Engineer: The site on this bacterial phage tail assembly protein is mostly helical, with greasy side chains lying among charged ones. An antibody has to cover the first kind without stranding the second. Here are the sequences.

Target: MEPIVITLKHPIEIGDEKVEKLTIKRRATAKDLRCMDQEKGEIAKSAALLARLAEVPVSWVDQMDAADFTVAAEVVGSFLS

Starting antibody Fv: VH: EVKLLESGPGLVQPSQTLSLTCTVSGFFLFLSSVSWVRQPPGKGLEWIAAIQAFGEKKYNSALKSRLSINRDTSKSQVFLKMNSLQTEDTAIYFCTRLNRVGETMYWGPGTMVTVSS VL: DIQMTQSPPSLSASLGDKVTITCQASQDIGKQLAWYQQKPGKAPRQLIRYGSLLNLGTPSRFSGSGSGRDFSFSISNVASEDIASYYCLQLYSGYTFGAGTKLEIK

Predicted structure:
């Protein structure tokens, strides 16, 4: 599967680094879905899944502008179809 | 297979409230953007409302005061209400879903709504 | 709301012509623009996504270009099956269709 690049409208700052994109590197597995079930609420579940598939810490996802997070979650949701 | 199916009243009278339901399958509604788009006979396409991931709602600003979009993810349904109907609201109403991978839009077959005395 | 200004509202072409339709966004939308074809009585069909990428099954005589605010859609070698209305759609925020362009073959 080819990576899917999500360009952030509002880059996030991690230390000295400016993160301008997230890259979805793989399709979700049943394990990914089970791990997200440890979270309460749809937003927390989506954040956990996005972090796993982009291979970034959840703390990076937590810093995303809400609009960028919504788009990214919908990208992830499209893979689950 | 992604499927969307609109259902509605067909004929309604002016000043009444329109209630439409879109029943969906083949994708996760809570992580998806679903929109309503209408087309009056012989006229162009008009996006009217969306409900996005996490239930965030967006409305066409010209219609916003009359619109309400909601969903029930457990029933795989999206609902549209439009108050104070007028004859100009006569249109085919489509339910659509945006697939962000490839930005493909999926369409239901549409349901005709006629606003007439 | 992002406004989409589509031009022209109608055009008439001969078979084999090249035609061009434009859309202008009221703000920078990157490349988040699609082009749709709608034949009478049918649901719209997406031909082009992301400003310029042809969907599967879209003939290569269709093309799109542009980014930011200014976008173009072209049909090379216009054929009789291309009689339709064409719409741009911005997908950046709140989804807005252009007013449409009706293509006729003379």
């Amino acid at each position: 599967m080819e990576p899917i690049v999500i360009t952030l409208k509002h880059p996030i700052e991690i230390g000295d680094e400016k993160v301008e994109k997230l890259t979805i590197k793989r399709r979700a597995t049943a394990k990914d879905l089970r791990c997200m079930d440890q979270e309460k609420g749809e937003i927390a579940k989506s954040a956990a899944l996005l972090a796993r598939l982009a291979e970034v810490p959840v703390s990076w996802v937590d810093q995303m502008d809400a609009a960028d997070f919504t788009v990214a979650a919908e990208v992830v949701g499209s893979f689950l179809s | 297979e992604v499927k969307l199916l609109e259902s509605g009243p067909g004929l309604v009278q002016p000043s009444q409230t329109l209630s439409l339901t879109c029943t969906v399958s083949g994708f996760f509604l809570f992580l998806s953007s679903v929109s309503w788009v209408r087309q009056p006979p012989g006229k162009g396409l008009e996006w009217i409302a969306a409900i996005q991931a996490f239930g965030e709602k967006k409305y066409n600003s010209a219609l916003k005061s009359r619109l309400s979009i909601n969903r029930d993810t457990s029933k795989s349904q999206v609902f549209l209400k439009m108050n104070s109907l007028q004859t100009e609201d006569t249109a085919i109403y489509f339910c659509t879903r945006l697939n962000r991978v490839g930005e493909t839009m999926y369409w239901g077959p549409g349901t005709m709504v006629t606003v007439s005395s | 709301d992002i406004q989409m200004t589509q031009s022209p509202p109608s055009l008439s072409a001969s078979l084999g012509d090249k035609v061009t339709i434009t859309c202008q966004a009221s703000q920078d939308i990157g490349k988040q623009l699609a082009w749709y074809q709608q034949k009478p009585g049918k649901a719209p069909r997406q031909l082009i996504r992301y400003g310029s990428l042809l969907n599967l099954g879209t003939p290569s005589r269709f093309s799109g270009s542009g980014s930011g605010r200014d976008f173009s859609f072209s049909i090379s070698n216009v054929a009789s099956e291309d009689i339709a209305s064409y719409y741009c759609l911005q997908l950046y925020s709140g989804y807005t269709f252009g007013a449409g362009t009706k293509l006729e073959i003379k």

Analyst: Numbering is sequential along each chain. The structures come from a model, and every binding effect is predicted from them rather than measured. The heavy chain makes most of the starting contacts, including a salt bridge from its R100 to target E74.

Engineer: After heavy-chain S33→L and G102→K together, how well does the antibody bind?

Analyst: Probably far better, and the pair becomes the running best. In CDR-H1, serine only grazed target E74, whereas leucine rests against it, perhaps covering its hydrocarbon stem. Position 102, in CDR-H3, has no lasting contact either way. Heavy-chain L31 also gains target S46 and A73, and heavy-chain F54 gains target T70, while light-chain Y92 leaves target K9. Neither mutation can take the credit alone.

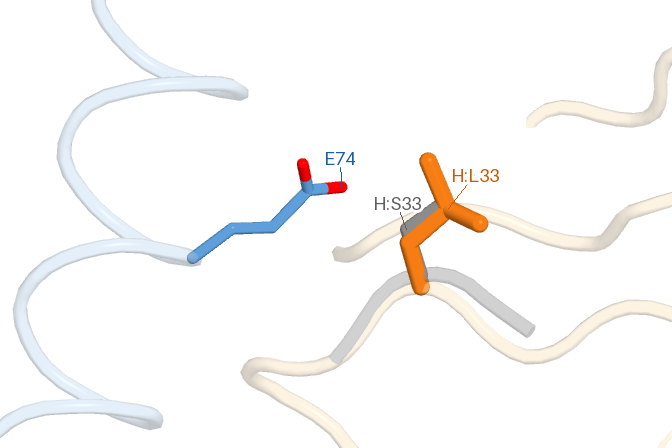
Heavy-chain S33→L beside target E74, with the old side chain gray, the new one orange and target residues blue. Each close-up shows one of several predicted models, with close polar atoms joined by dashes; the text goes by what most predictions agree on, which may be fewer bonds.

Engineer: Should heavy-chain V101→L be considered a gain-of-binding mutation?

Analyst: No, it is predicted to lose binding. This CDR-H3 valine lies against target I4, S78 and F79. Leucine keeps those and adds target V75, but the longer side chain may fit less comfortably.

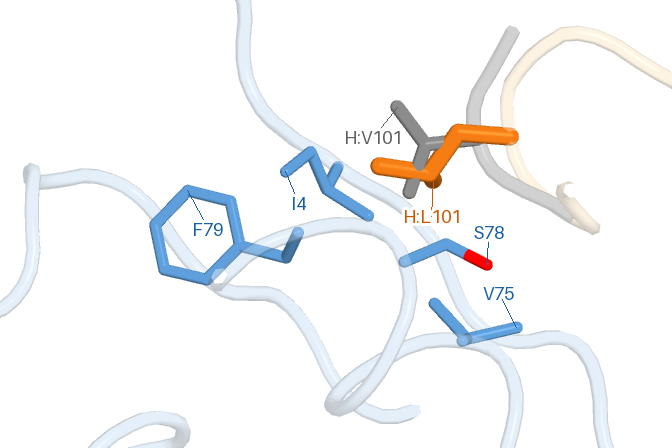
Heavy-chain V101→L with target I4, V75, S78 and F79.

Engineer: Say we engineer in heavy-chain L31→I and S32→D. Gain, loss, or no real change?

Analyst: A large predicted loss. In CDR-H1, L31 sat against target S46, A73 and G77, and S32 brushed target E74. The new complex cannot be placed reliably, so its contacts are unknown. Altered branching or an acid near E74 could be responsible.

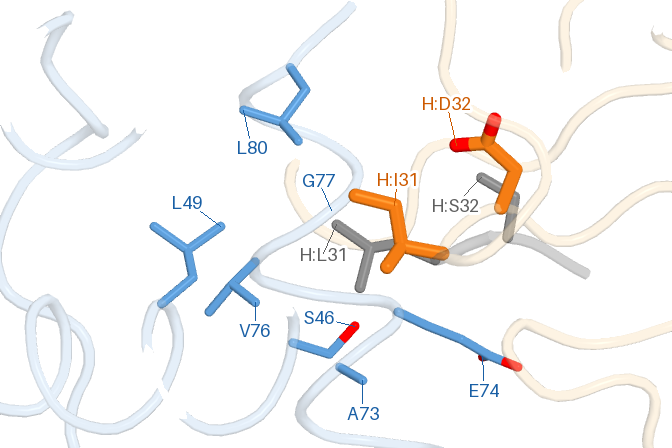
Heavy-chain L31→I and S32→D with target residues including S46, A73, E74 and G77.

Engineer: How well does it bind after heavy-chain A53→E?

Analyst: Probably far less well. This CDR-H2 alanine nestles against target E74 and hydrogen-bonds to it through the backbone. With glutamate there is no trustworthy structure, though crowding and charge repulsion are plausible causes.

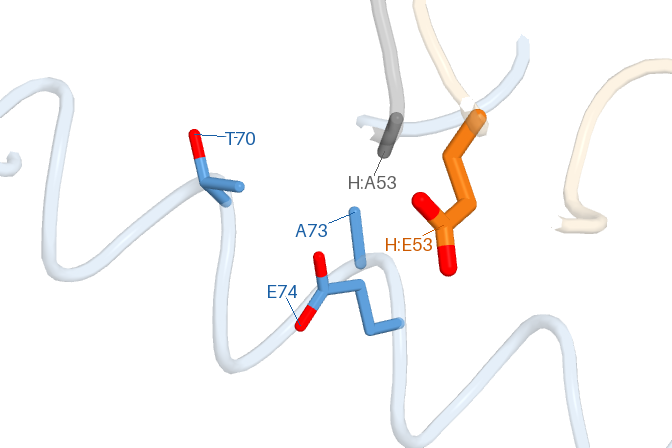
Heavy-chain A53→E with target T70, A73 and E74.

Engineer: Does heavy-chain F27→M count as a gain?

Analyst: No, it is predicted to be neutral and is not kept. Both side chains only skim target S81, suggesting that this CDR-H1 position contributes little directly. Heavy-chain F28 and F30 pick up target M36 and K45 respectively, without evident benefit.

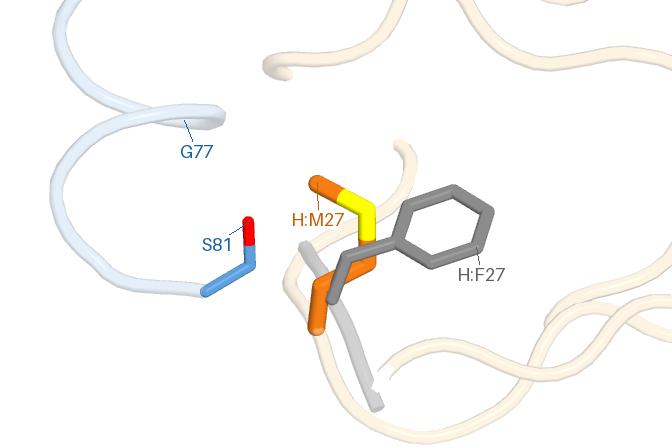
Heavy-chain F27→M with target G77 and S81.

Engineer: Say we put in heavy-chain F54→Y. Gain, loss, or no real change?

Analyst: A large loss is predicted. The CDR-H2 phenylalanine covers target I43, S46, F69, T70 and A73. Tyrosine adds a hydrogen bond to T70 but loses S46 and A73, while heavy-chain F28 reaches target L33. The hydroxyl may be awkward to accommodate in this largely nonpolar patch.

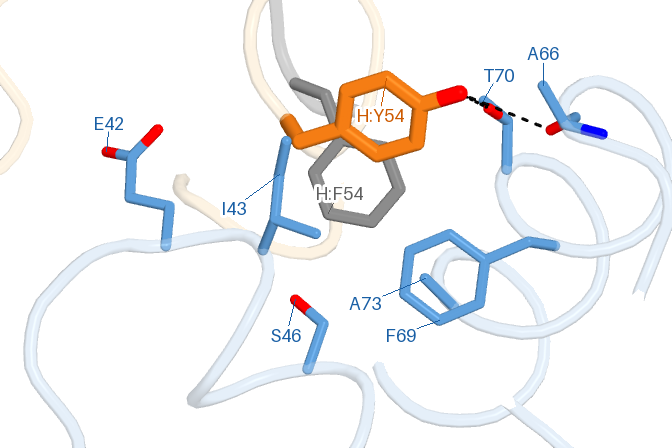
Heavy-chain F54→Y with target residues including I43, S46, F69, T70 and A73.

Engineer: And binding after heavy-chain Q52→D?

Analyst: Probably better, so this is carried into the running best. Both residues touch target T70 from CDR-H2. Aspartate also brings a like charge near target E74, and heavy-chain R71 loses its salt bridge to target E42. These contacts do not explain the gain.

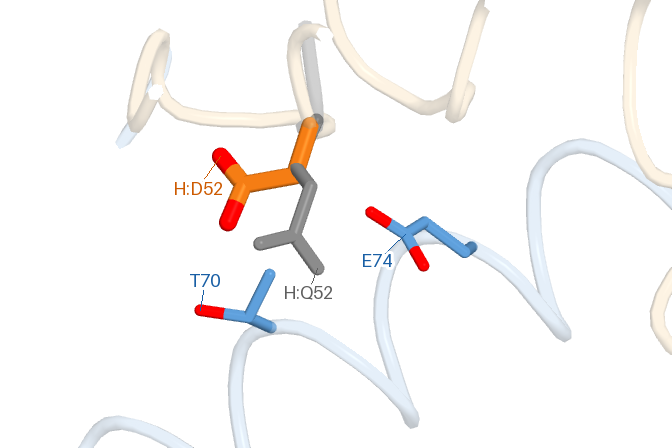
Heavy-chain Q52→D with target T70 and E74.

Engineer: Is heavy-chain F30→N a gain-of-binding mutation?

Analyst: No, binding is expected to fall. The CDR-H1 ring lies against target M36 and E42. Asparagine hydrogen-bonds to E42 but leaves M36. Heavy-chain T73 loses its hold on target E42 and heavy-chain L31 loses target S46, although light-chain Y92 regains target K9. The new bond seems a poor trade for the lost packing.

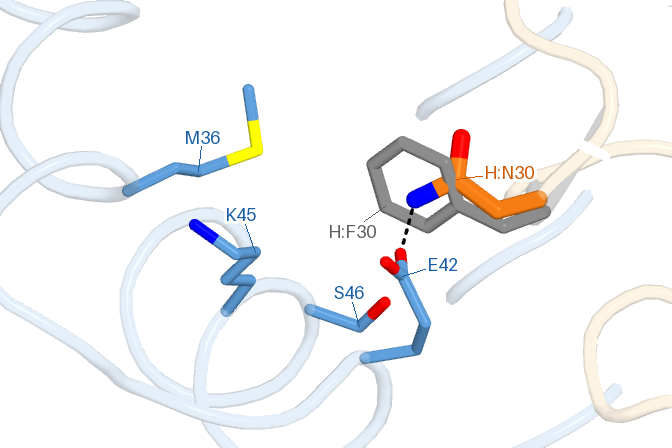
Heavy-chain F30→N with target M36, E42, K45 and S46.

Engineer: Suppose we introduce heavy-chain V101→F. Which way does binding go?

Analyst: Sharply down, in the prediction. The ring still meets target I4 and S78 but loses the F79 contact that valine makes. Taken with leucine, this suggests a spot with little room for larger hydrophobic groups.

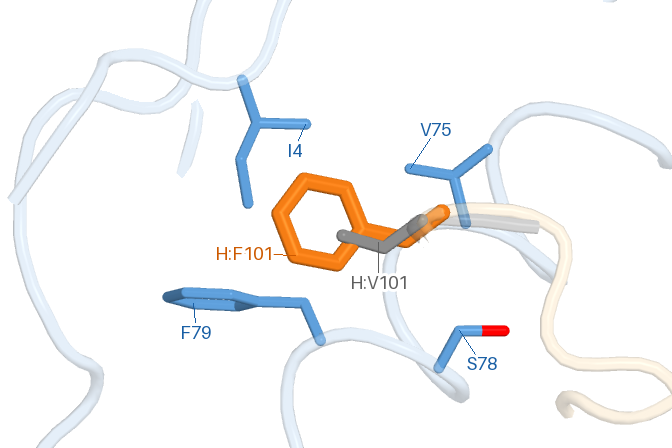
Heavy-chain V101→F with target I4, V75, S78 and F79.

Engineer: After heavy-chain G26→A, how well does it bind?

Analyst: Probably far less well. The CDR-H1 glycine only grazed target S81, and alanine makes no stable contact. Heavy-chain R97 also loses its hydrogen bond to the backbone of target G77. Glycine may permit a loop shape that a side chain disfavors.

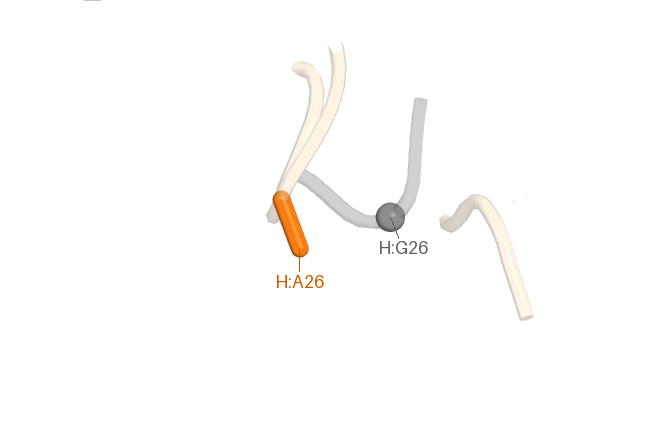
Heavy-chain G26→A, with no target residue near enough to draw.

Engineer: Should heavy-chain G26→S be considered a gain?

Analyst: No, it is a predicted loss, though milder than with alanine. Serine still brushes target S81, but heavy-chain F28 trades target L80 for M36. That also fits an effect on loop shape.

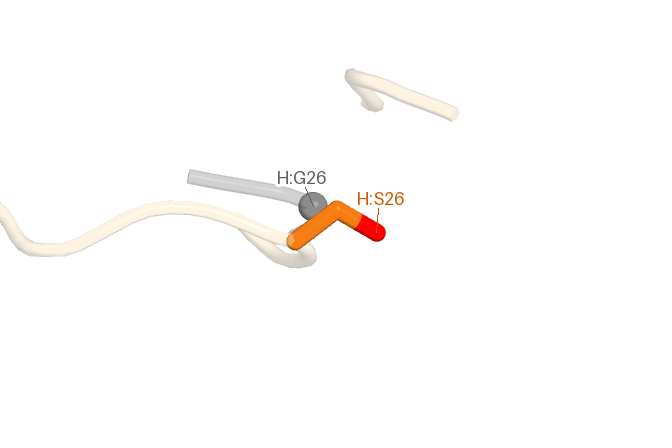
Heavy-chain G26→S, with no target residue near enough to draw.

Engineer: Say we engineer in heavy-chain F54→L. Gain, loss, or no real change?

Analyst: A predicted gain, and it joins the running best. Leucine keeps target F69 and T70 and gives up I43, S46 and A73, while heavy-chain N99 settles against target S78. Given the tyrosine round, a smaller nonpolar group may let the loops seat more easily.

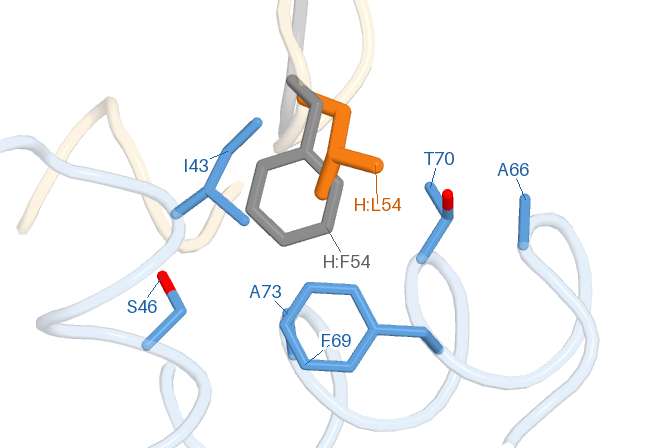
Heavy-chain F54→L with target residues including I43, S46, F69, T70 and A73.

Engineer: How well does it bind after light-chain Q32→R?

Analyst: Probably about as well as before, so the running best stands. Neither residue at this CDR-L1 position engages the target consistently. A backbone hydrogen bond appears between heavy-chain G26 and target S81, to no clear advantage.

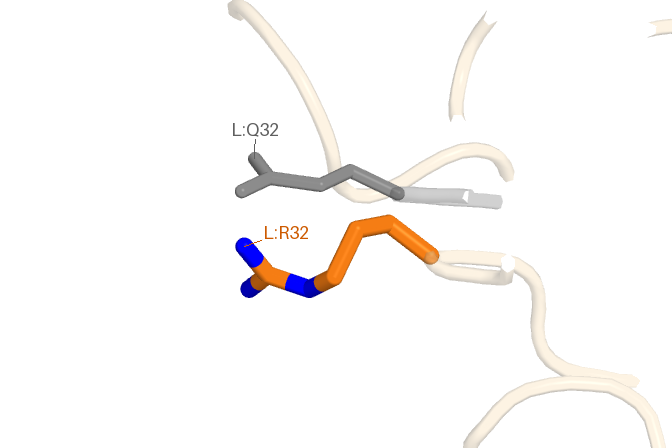
Light-chain Q32→R, with no target residue near enough to draw.

Engineer: With heavy-chain L54 in place, is heavy-chain F30→N a gain?

Analyst: No, it again loses predicted binding. Asparagine keeps target E42 and hydrogen-bonds to target S46, but abandons the ring's contacts with M36 and K45. Heavy-chain G26, L31 and L54 gain contacts, while heavy-chain L33 loses target E74 and heavy-chain R97 loses its bond to target S81. Both rounds suggest that broad nonpolar coverage matters here.

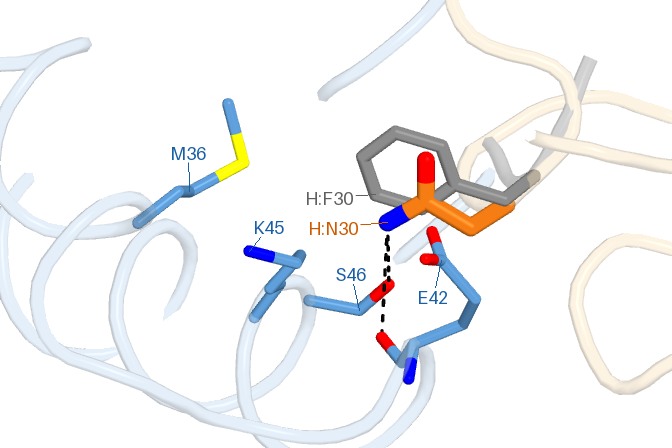
Heavy-chain F30→N with target M36, E42, K45 and S46.

Engineer: Say we introduce heavy-chain A53→I. Gain, loss, or no real change?

Analyst: A large predicted loss. Isoleucine touches target F69, T70, A73 and E74, but alanine's backbone bond to E74 is gone. Heavy-chain L33 loses target E74, and heavy-chain L54 shifts from target T70 to I43. Since glutamate also fares badly, size looks like the shared problem.

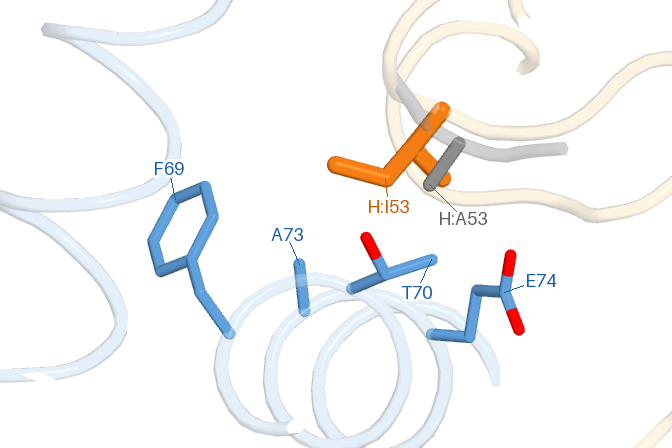
Heavy-chain A53→I with target F69, T70, A73 and E74.

Engineer: Which design is best overall?

Analyst: The one with heavy-chain S33→L, Q52→D, F54→L and G102→K. It is predicted to bind far better than the start, with a confidently modelled interface.

Final antibody Fv: VH: EVKLLESGPGLVQPSQTLSLTCTVSGFFLFLSLVSWVRQPPGKGLEWIAAIDALGEKKYNSALKSRLSINRDTSKSQVFLKMNSLQTEDTAIYFCTRLNRVKETMYWGPGTMVTVSS VL: DIQMTQSPPSLSASLGDKVTITCQASQDIGKQLAWYQQKPGKAPRQLIRYGSLLNLGTPSRFSGSGSGRDFSFSISNVASEDIASYYCLQLYSGYTFGAGTKLEIK

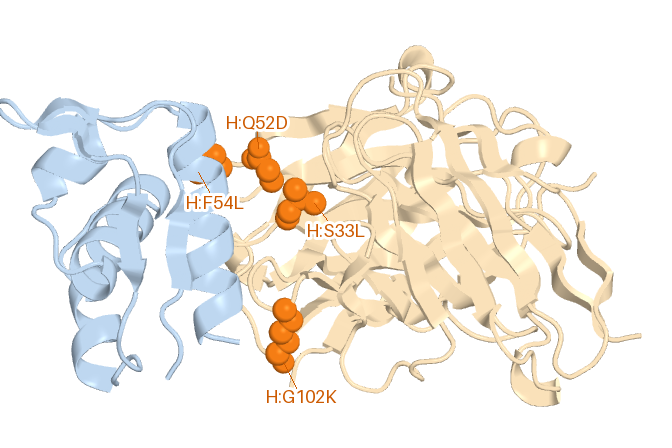
The final complex, with the target pale blue, the antibody pale orange and side chains that differ from the start as orange spheres.

Engineer: What does this target want from a binder?

Analyst: The predictions favor close, mostly nonpolar packing around a few polar links. Target E74 is central, met by heavy-chain R100's salt bridge, A53's backbone and L33's side chain. Heavy-chain R97 hydrogen-bonds to target G77 and S81, and heavy-chain F28 and L31 cover target L80 and A73 respectively.

On the heavy chain, they favor phenylalanine at 30 against target M36, leucine at 54 against target F69 and T70, and compact valine at 101 against target I4 and F79. They also favor glycine at 26, alanine at 53 and, for unclear reasons, aspartate at 52. They argue against extra bulk at 53 or 101, the I31 and D32 pairing, and trading packing for a hydrogen bond at 30 or 54.